Scientist: The surface this nanobody covers has aromatic side chains on beta strands, a proline-rich loop beside them, and a few acidic groups. It belongs to a lipid/polyisoprenoid-binding YceI-like domain-containing protein from an Acidobacteriota bacterium.

The target sequence is MQLAGTWTGTLSFTFDGQPYSHTVTATIGQDQLHLTASMTLSGDWRGSLDGTLSALTVQAQLPAHITLDAPSNQPPIRCAAAFDSTSNVVVPSMTFRVDSVSFNPCADTITNVTLTLGR

The starting nanobody is QVQLVESGGGSVQAGGSLRLSCAASGNISSLYAMGWFRQGPGKEREGVASISLKSGYTYYTDSVKGRFTISQDNAKNTIYLQMNSLKPEDTAMYFCAGATRRGFGALTTKGYDYWGRGTQVTVSS

Predicted complex (target, then binder):
């Protein structure tokens, strides 16, 4: 099972009652079960993903550590979030969700966080 | 409560200059940042320039870099937008904005919670 390559998708969440959505381009590297990704998102956002597949099958689970880096409304200050989430990997898609995460110093909490990747 | 009042708009020929002012009043100690946004006919409001009030750091949208300068006068609680080499595409209602809460993006409307009523800038060809 080869998952390496360019994946695209969206990051969505709610902050202060307002929906946010960013396009995502992820470059996935793979070493056997280990996946890493660098992500660029719209609006000068960045991210990463690091996880280990449960198996090399067309349907696997991917528990992953995800980071996000975003510009604040006070440049040059930038903001960071990190969370763990597990996706079912049904090639060619992945979806990671978390109910809430801190995104300091931009936001004490963002909610309904969904990262969807496909190719 | 923060009140923002813009002034300095007007009509000018292409290549000309204008200087906008925005005076802040009220609970101004709560402001982290101020900026200028603009809205042209049939368009969404877009960020032009912002300034971090504590550090003085400035940020500009690409289309105005080298032509516009944002600055502050803390003694008067006022920010300015010096607009040089104006183009017809700069024609818009210009809004002063203030942020009392942290947020995402220096030129994103969602990051600003106080707004002025706007001042019109018209650039004729």
């Amino acid at each position: 099972m080869q998952l390496a390559g360019t994946w695209t998708g969206t990051l969505s969440f709610t902050f202060d009652g307002q929906p946010y959505s960013h396009t995502v381009t992820a470059t996935i590297g793979q070493d056997q079960l280990h996946l890493t990704a660098s992500m660029t998102l719209s609006g000068d956002w960045r991210g990463s993903l690091d996880g280990t597949l449960s198996a090399l099958t067309v349907q696997a689970q991917l528990p992953a550590h995800i980071t996000l880096d975003a510009p604040s409304n006070q440049p040059p200050i930038r903001c960071a979030a990190a969370f763990d989430s597990t996706s079912n990997v049904v090639v060619p898609s992945m979806t990671f969700r978390v109910d809430s995460v801190s995104f300091n110093p931009c936001a004490d909490t963002i909610t309904n966080v969904t990262l969807t990747l496909g190719r | 409560q923060v009140q923002l009042v813009e002034s300095g708009g007007g009509s000018v020929q292409a290549g000309g200059s204008l200087r906008l002012s925005c005076a802040a009043s009220g609970n101004i100690s709560s402001l982290y940042a101020m900026g200028w946004f603009r809205q042209g006919p049939g368009k969404e409001r877009e960020g032009v320039a912002s300034i971090s009030l504590k550090s003085g750091y400035t940020y500009y949208t690409d289309s105005v870099k080298g032509r516009f300068t944002i600055s502050q006068d803390n003694a008067k609680n006022t920010i300015y937008l010096q607009m040089n080499s104006l183009k017809p595409e700069d024609t818009a209602m210009y809004f002063c904005a203030g942020a009392t809460r942290r947020g995402f993006g220096a030129l994103t409307t969602k990051g600003y919670d106080y707004w002025g009523r706007g001042t019109q800038v018209t650039v004729s060809s």

Numbering runs sequentially along each chain, with no antibody scheme. How do they meet?

Colleague: Mostly through the binder's CDR3 loop. Its F104 lies among target aromatics, including F13, F15, Y20 and W45, while its R101 pairs with target D16. Nothing here is measured: the structures are predicted, and a computational model judges the changes in binding from them.

Scientist: What happens with the binder mutations Y32→Q and R102→L?

Colleague: Predicted affinity decreases. Binder Y32 in CDR1 originally rests against target Q74, and R102 in CDR3 against target P105 and C106. The variant cannot be placed reliably, so its new contacts are unknown.

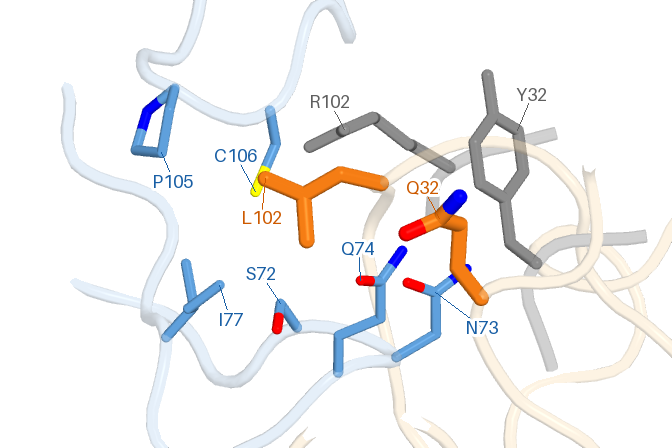
Binder R102→L and Y32→Q near target Q74, P105 and C106, with old side chains gray, new ones orange and target residues blue. These views use one predicted model apiece and draw its polar contacts as dashes; the discussion ignores those that don't recur across predictions.

Scientist: Back on the starting design, what about S52→F with R101→G?

Colleague: Predicted affinity decreases sharply. Glycine cannot keep R101's salt bridge to target D16, and phenylalanine adds bulk where CDR2's S52 only grazes target Q74 and P75. Either could be costly.

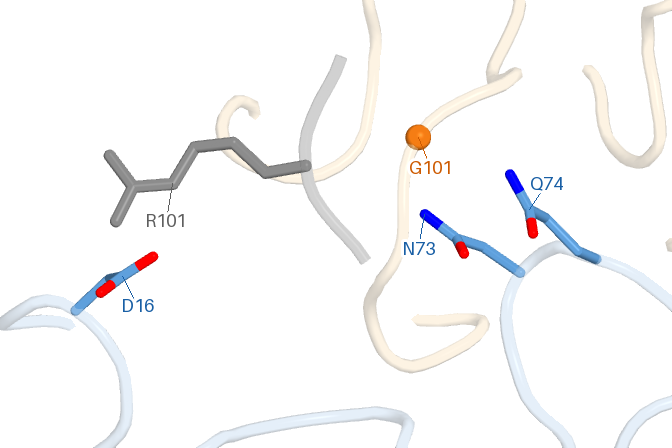
Binder R101→G with target D16, N73 and Q74.

Scientist: And R101→S with A106→T?

Colleague: There is a decrease in predicted affinity. The charge facing target D16 is again removed. Binder A106 shares a backbone hydrogen bond with target S72 and leans on P75, an arrangement that branched threonine may disturb.

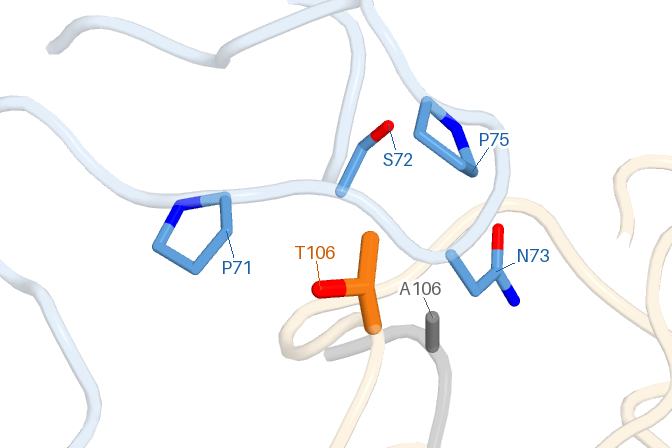
Binder A106→T beside target S72 and P75.

Scientist: How do G103→H and G105→R fare?

Colleague: They bring a large decrease in predicted affinity. Both CDR3 glycines make backbone hydrogen bonds, G103 with target N73 and C106, and G105 with target P71 and S72. Large polar side chains might prevent that close approach, though no dependable structure confirms it.

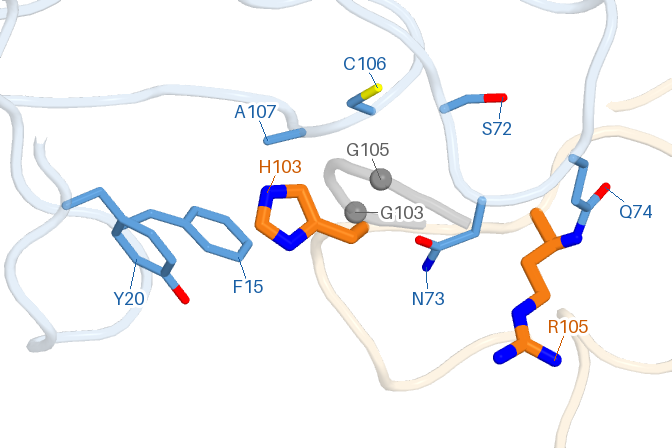
Binder G103→H and G105→R near target S72, N73 and C106.

Scientist: Suppose the step is F104→S and G111→Q.

Colleague: Predicted affinity decreases steeply. Small, polar serine cannot replace a phenyl ring among the target's aromatics, which is a plausible cause. But binder G111 hydrogen-bonds through its backbone to target N73, so that mutation may contribute.

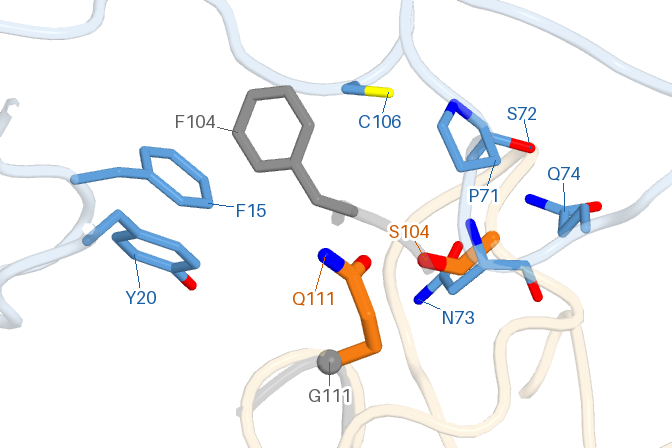
Binder F104→S and G111→Q, laid onto the earlier pose, near target F15, Y20 and N73.

Scientist: What about Y57→R with F104→W?

Colleague: That pair decreases predicted affinity. Tryptophan keeps position 104 aromatic, but may fit the space less well. In CDR2, arginine removes a ring lying against target P75 and P76, and aromatic rings generally pair well with proline.

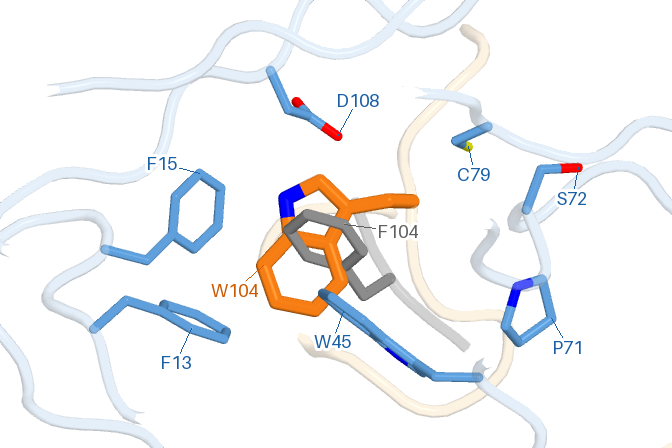
Binder F104→W among target F13, F15 and W45.

Scientist: What do A33→V and G111→V do?

Colleague: Predicted affinity decreases. Both small residues sit by target N73, with CDR1's A33 brushing it and CDR3's G111 bonding to it. Valines may crowd that spot, although their placement is uncertain.

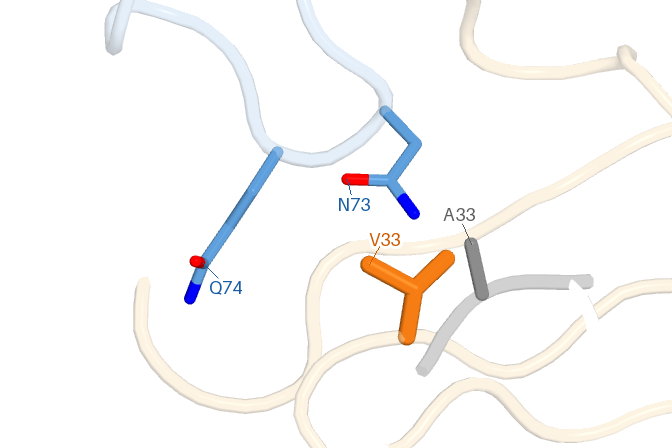
Binder A33→V near target N73 and Q74.

Scientist: And R102→S together with A106→T?

Colleague: Here predicted affinity decreases greatly. Serine has much less reach than the arginine lying against target P105 and C106, and threonine again alters the residue bonded to target S72. Their separate effects cannot be told apart.

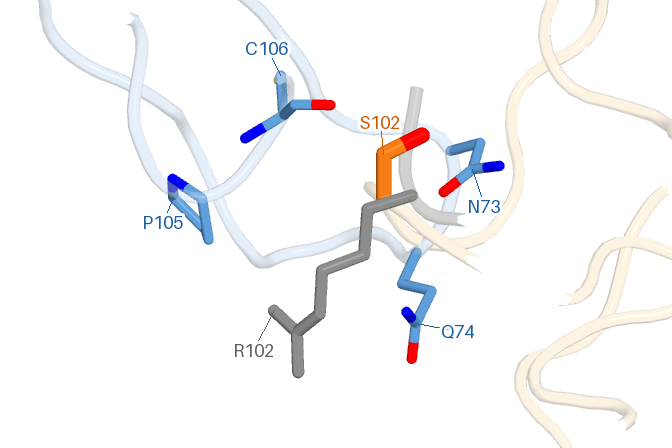
Binder R102→S, laid onto the earlier pose, beside target P105 and C106.

Scientist: What comes of Y32→R and G103→R?

Colleague: A large decrease in predicted affinity, so the starting design remains the running best. The binder gives up its ring against target Q74, and the glycine bonded to target N73 and C106 acquires a long, charged side chain. The hydrophobic surface nearby may accommodate that charge poorly.

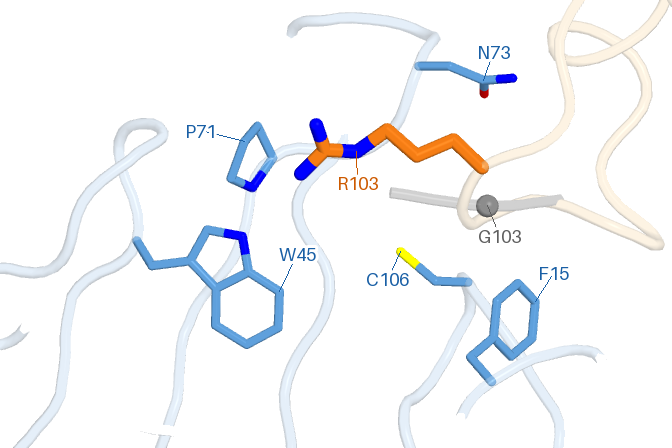
Binder G103→R near target F15, W45 and N73.

Scientist: How about Y59→L and G103→L?

Colleague: Predicted affinity increases greatly, and this becomes the running best. Binder position 103 trades glycine's backbone bonds to target N73 and C106 for leucine's packing against target F15, W45, C79, F103 and D108, plus a backbone hydrogen bond to D108. Filling that largely hydrophobic pocket probably helps, and leucine may suit it better than polar histidine or arginine. However, CDR2's L59, which touches target P75 as the tyrosine does, could share the credit.

The surroundings shift too. Binder A33, S52 and R101 gain packing against target N73, Q74 and F15, respectively. Binder Y57 loses target P76, and binder F104 loses target A70 and F103.

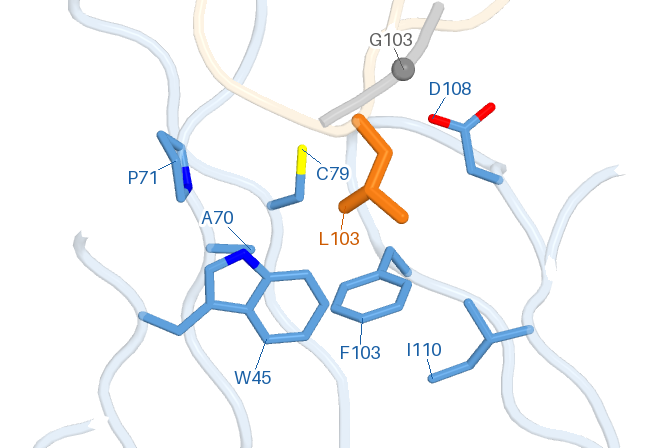
Binder G103→L among target W45, C79, F103 and D108.

Scientist: Carrying both leucines forward, what do L103→M and K110→Y give?

Colleague: Predicted affinity decreases sharply. Methionine is hydrophobic too, but longer and more flexible, so it may not reproduce leucine's fit. Tyrosine also replaces the CDR3 lysine lying against target Y20. Without a trustworthy structure, the cause stays open.

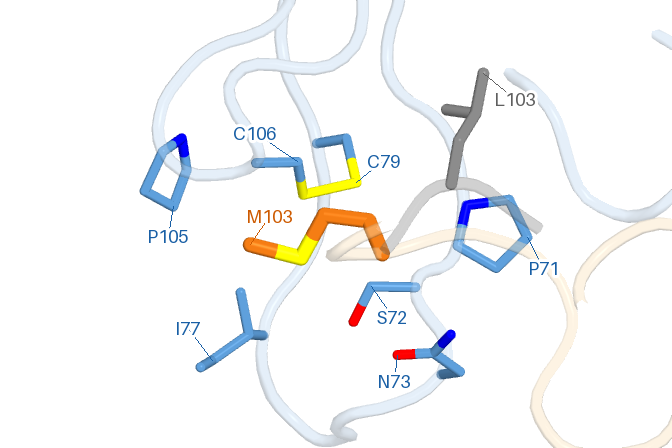
Binder L103→M, laid onto the earlier pose, near target P71, C79 and C106.

Scientist: And R102→L with L103→M?

Colleague: The decrease in predicted affinity is again large. In the running best, binder R102 hydrogen-bonds to target N73, Q74, P105 and D108 and touches C106. Leucine cannot make side-chain hydrogen bonds, and changing its pocket-filling neighbor at the same time may unsettle the loop.

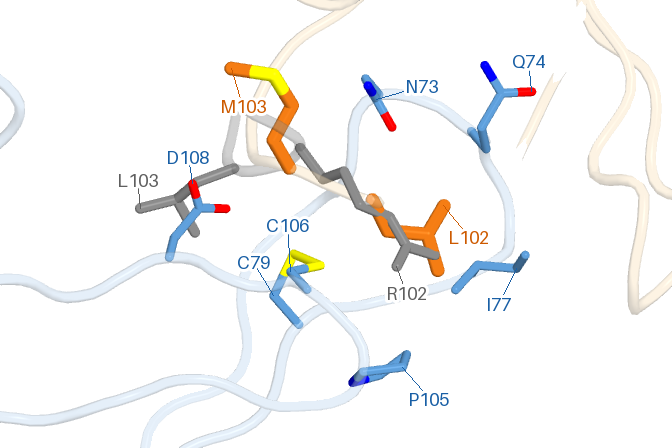
Binder R102→L and L103→M near target Q74, C79, P105 and D108.

Scientist: What follows from Y57→F and G111→P?

Colleague: Predicted affinity decreases a great deal, and the old contacts don't explain it. Phenylalanine retains the ring that meets target P75, and binder G111 now only skims target N73. Proline's constrained backbone might distort CDR3.

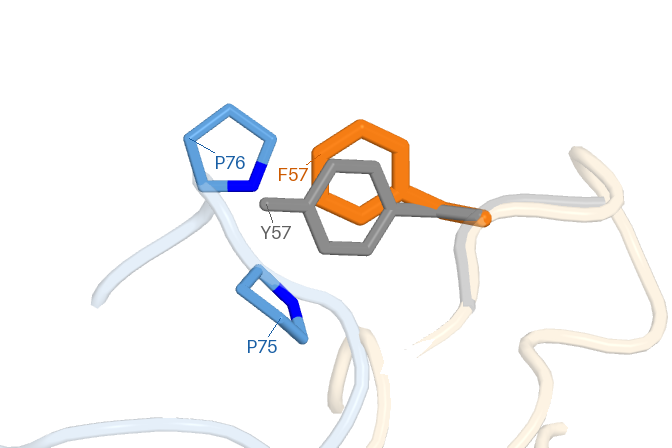
Binder Y57→F, laid onto the earlier pose, beside target P75 and P76.

Scientist: Take A99→Q with K110→N.

Colleague: This step strongly decreases predicted affinity. Binder A99, near the base of CDR3, just reaches target N73 and may have little room to grow. Asparagine may be too short to replace lysine's stretch of methylenes against target Y20.

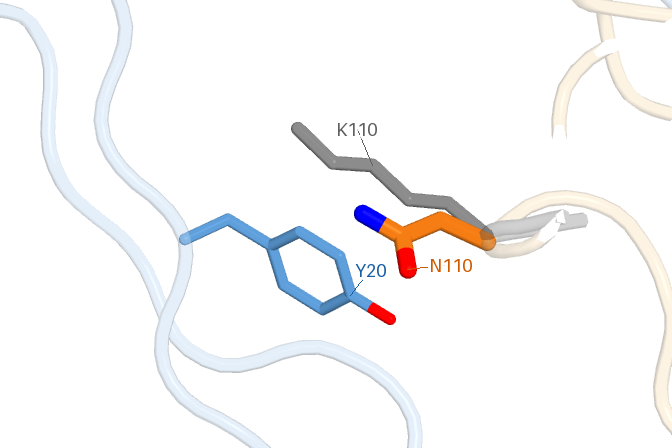
Binder K110→N, laid onto the earlier pose, beside target Y20.

Scientist: What about R102→L and T108→E?

Colleague: Predicted affinity increases, and both mutations join the running best. Binder L102 keeps the backbone bonds to target N73 and D108 and rests against Q74 and C106. Arginine's hydrogen bonds to target Q74 and P105 disappear, so they seem dispensable here, and binder S52 stops packing against Q74. In CDR3, T108 has no lasting target contact, while E108 lightly touches target G43 and P71. These contacts don't clearly explain the gain, and since the other pairs containing R102→L lose ground, leucine alone cannot be credited.

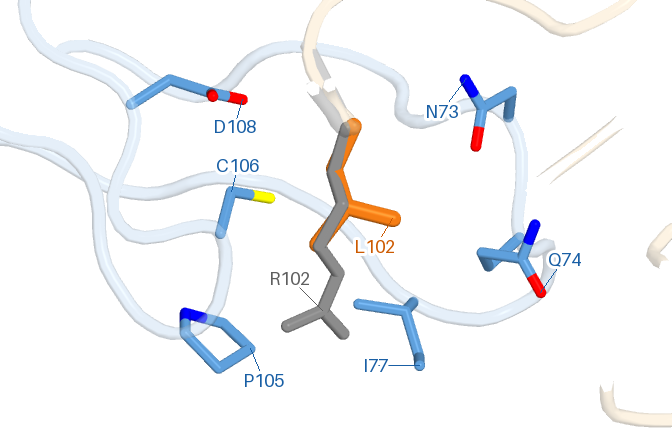
Binder R102→L with target N73, Q74, C106 and D108.

Scientist: From there, what do F104→R and G105→I do?

Colleague: They produce a large decrease in predicted affinity. Binder F104 nestles among target F13, F15, Y20 and W45, and its backbone pairs with those of target P71 and N73. Arginine would put a charge into that aromatic cluster, where shedding water is probably costly. Next along CDR3, G105 only brushes target P71, S72 and N73, but bulky isoleucine may crowd them or restrict the turn of the loop. The variant's position is too uncertain to confirm either idea.

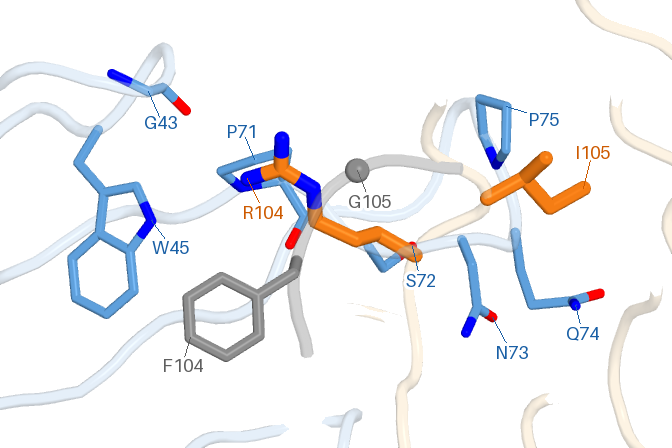
Binder F104→R and G105→I, laid onto the earlier pose, near target W45, P71, S72 and N73.

Scientist: And Y32→Q with L103→M?

Colleague: Predicted affinity decreases steeply, so neither is kept. Binder Y32's backbone bond to target Q74 gives way to a glutamine that bonds and packs with the same residue. Binder M103 still touches target F15 and makes backbone bonds to N73, but loses W45, C79, F103 and D108. Leaving that pocket is a likely cause, consistent with the other methionine variants, though the mutation never appears alone.

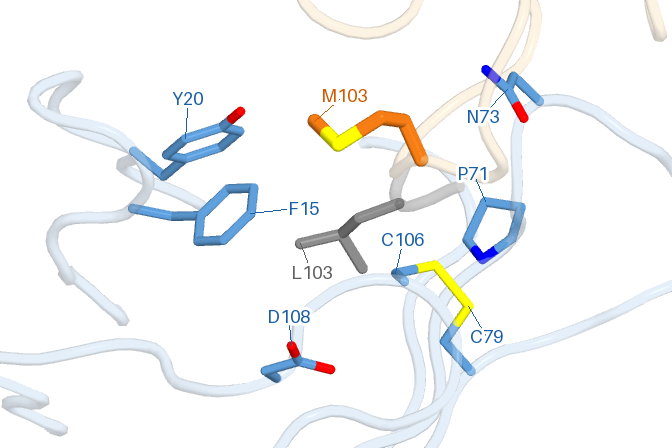
Binder L103→M near target F15, N73, C79 and D108.

Scientist: Which design comes out best overall?

Colleague: The one carrying Y59→L, R102→L, G103→L and T108→E. Its predicted affinity is far higher than the starting design's, and its interface is modelled with moderate confidence.

Its sequence is QVQLVESGGGSVQAGGSLRLSCAASGNISSLYAMGWFRQGPGKEREGVASISLKSGYTLYTDSVKGRFTISQDNAKNTIYLQMNSLKPEDTAMYFCAGATRLLFGALETKGYDYWGRGTQVTVSS

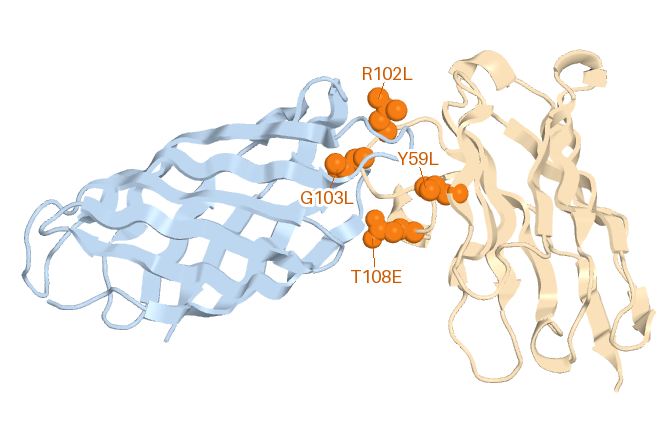
The whole final complex, with the target pale blue, the binder pale orange and the side chains that differ from the start as orange spheres.

Scientist: So what does this target want from a binder?

Colleague: The predictions favor a hydrophobic CDR3 tip set into the target's aromatic surface. Binder L103 fills the pocket lined by target F15, W45, C79 and F103, while binder F104 meets target F13, F15, Y20 and W45. Backbone hydrogen bonds to target P71, N73 and D108 appear to hold that tip in place, and binder position 102 makes its backbone bonds with either arginine or leucine. Around the tip, the favored design keeps a positive charge at binder R101 facing target D16, a long side chain at binder K110 against target Y20, and binder Y57 and L59 against target P75.

The predictions disfavor variants with polar or charged side chains at binder positions 103 and 104, and even those with methionine at 103 or tryptophan at 104, so shape seems to matter as well as hydrophobicity. They also argue against removing the charge of R101 or enlarging the small binder residues beside the target's loop, namely A33, S52, A99, G105, A106 and G111. Because every step changes two residues at once, each of these preferences remains an inference.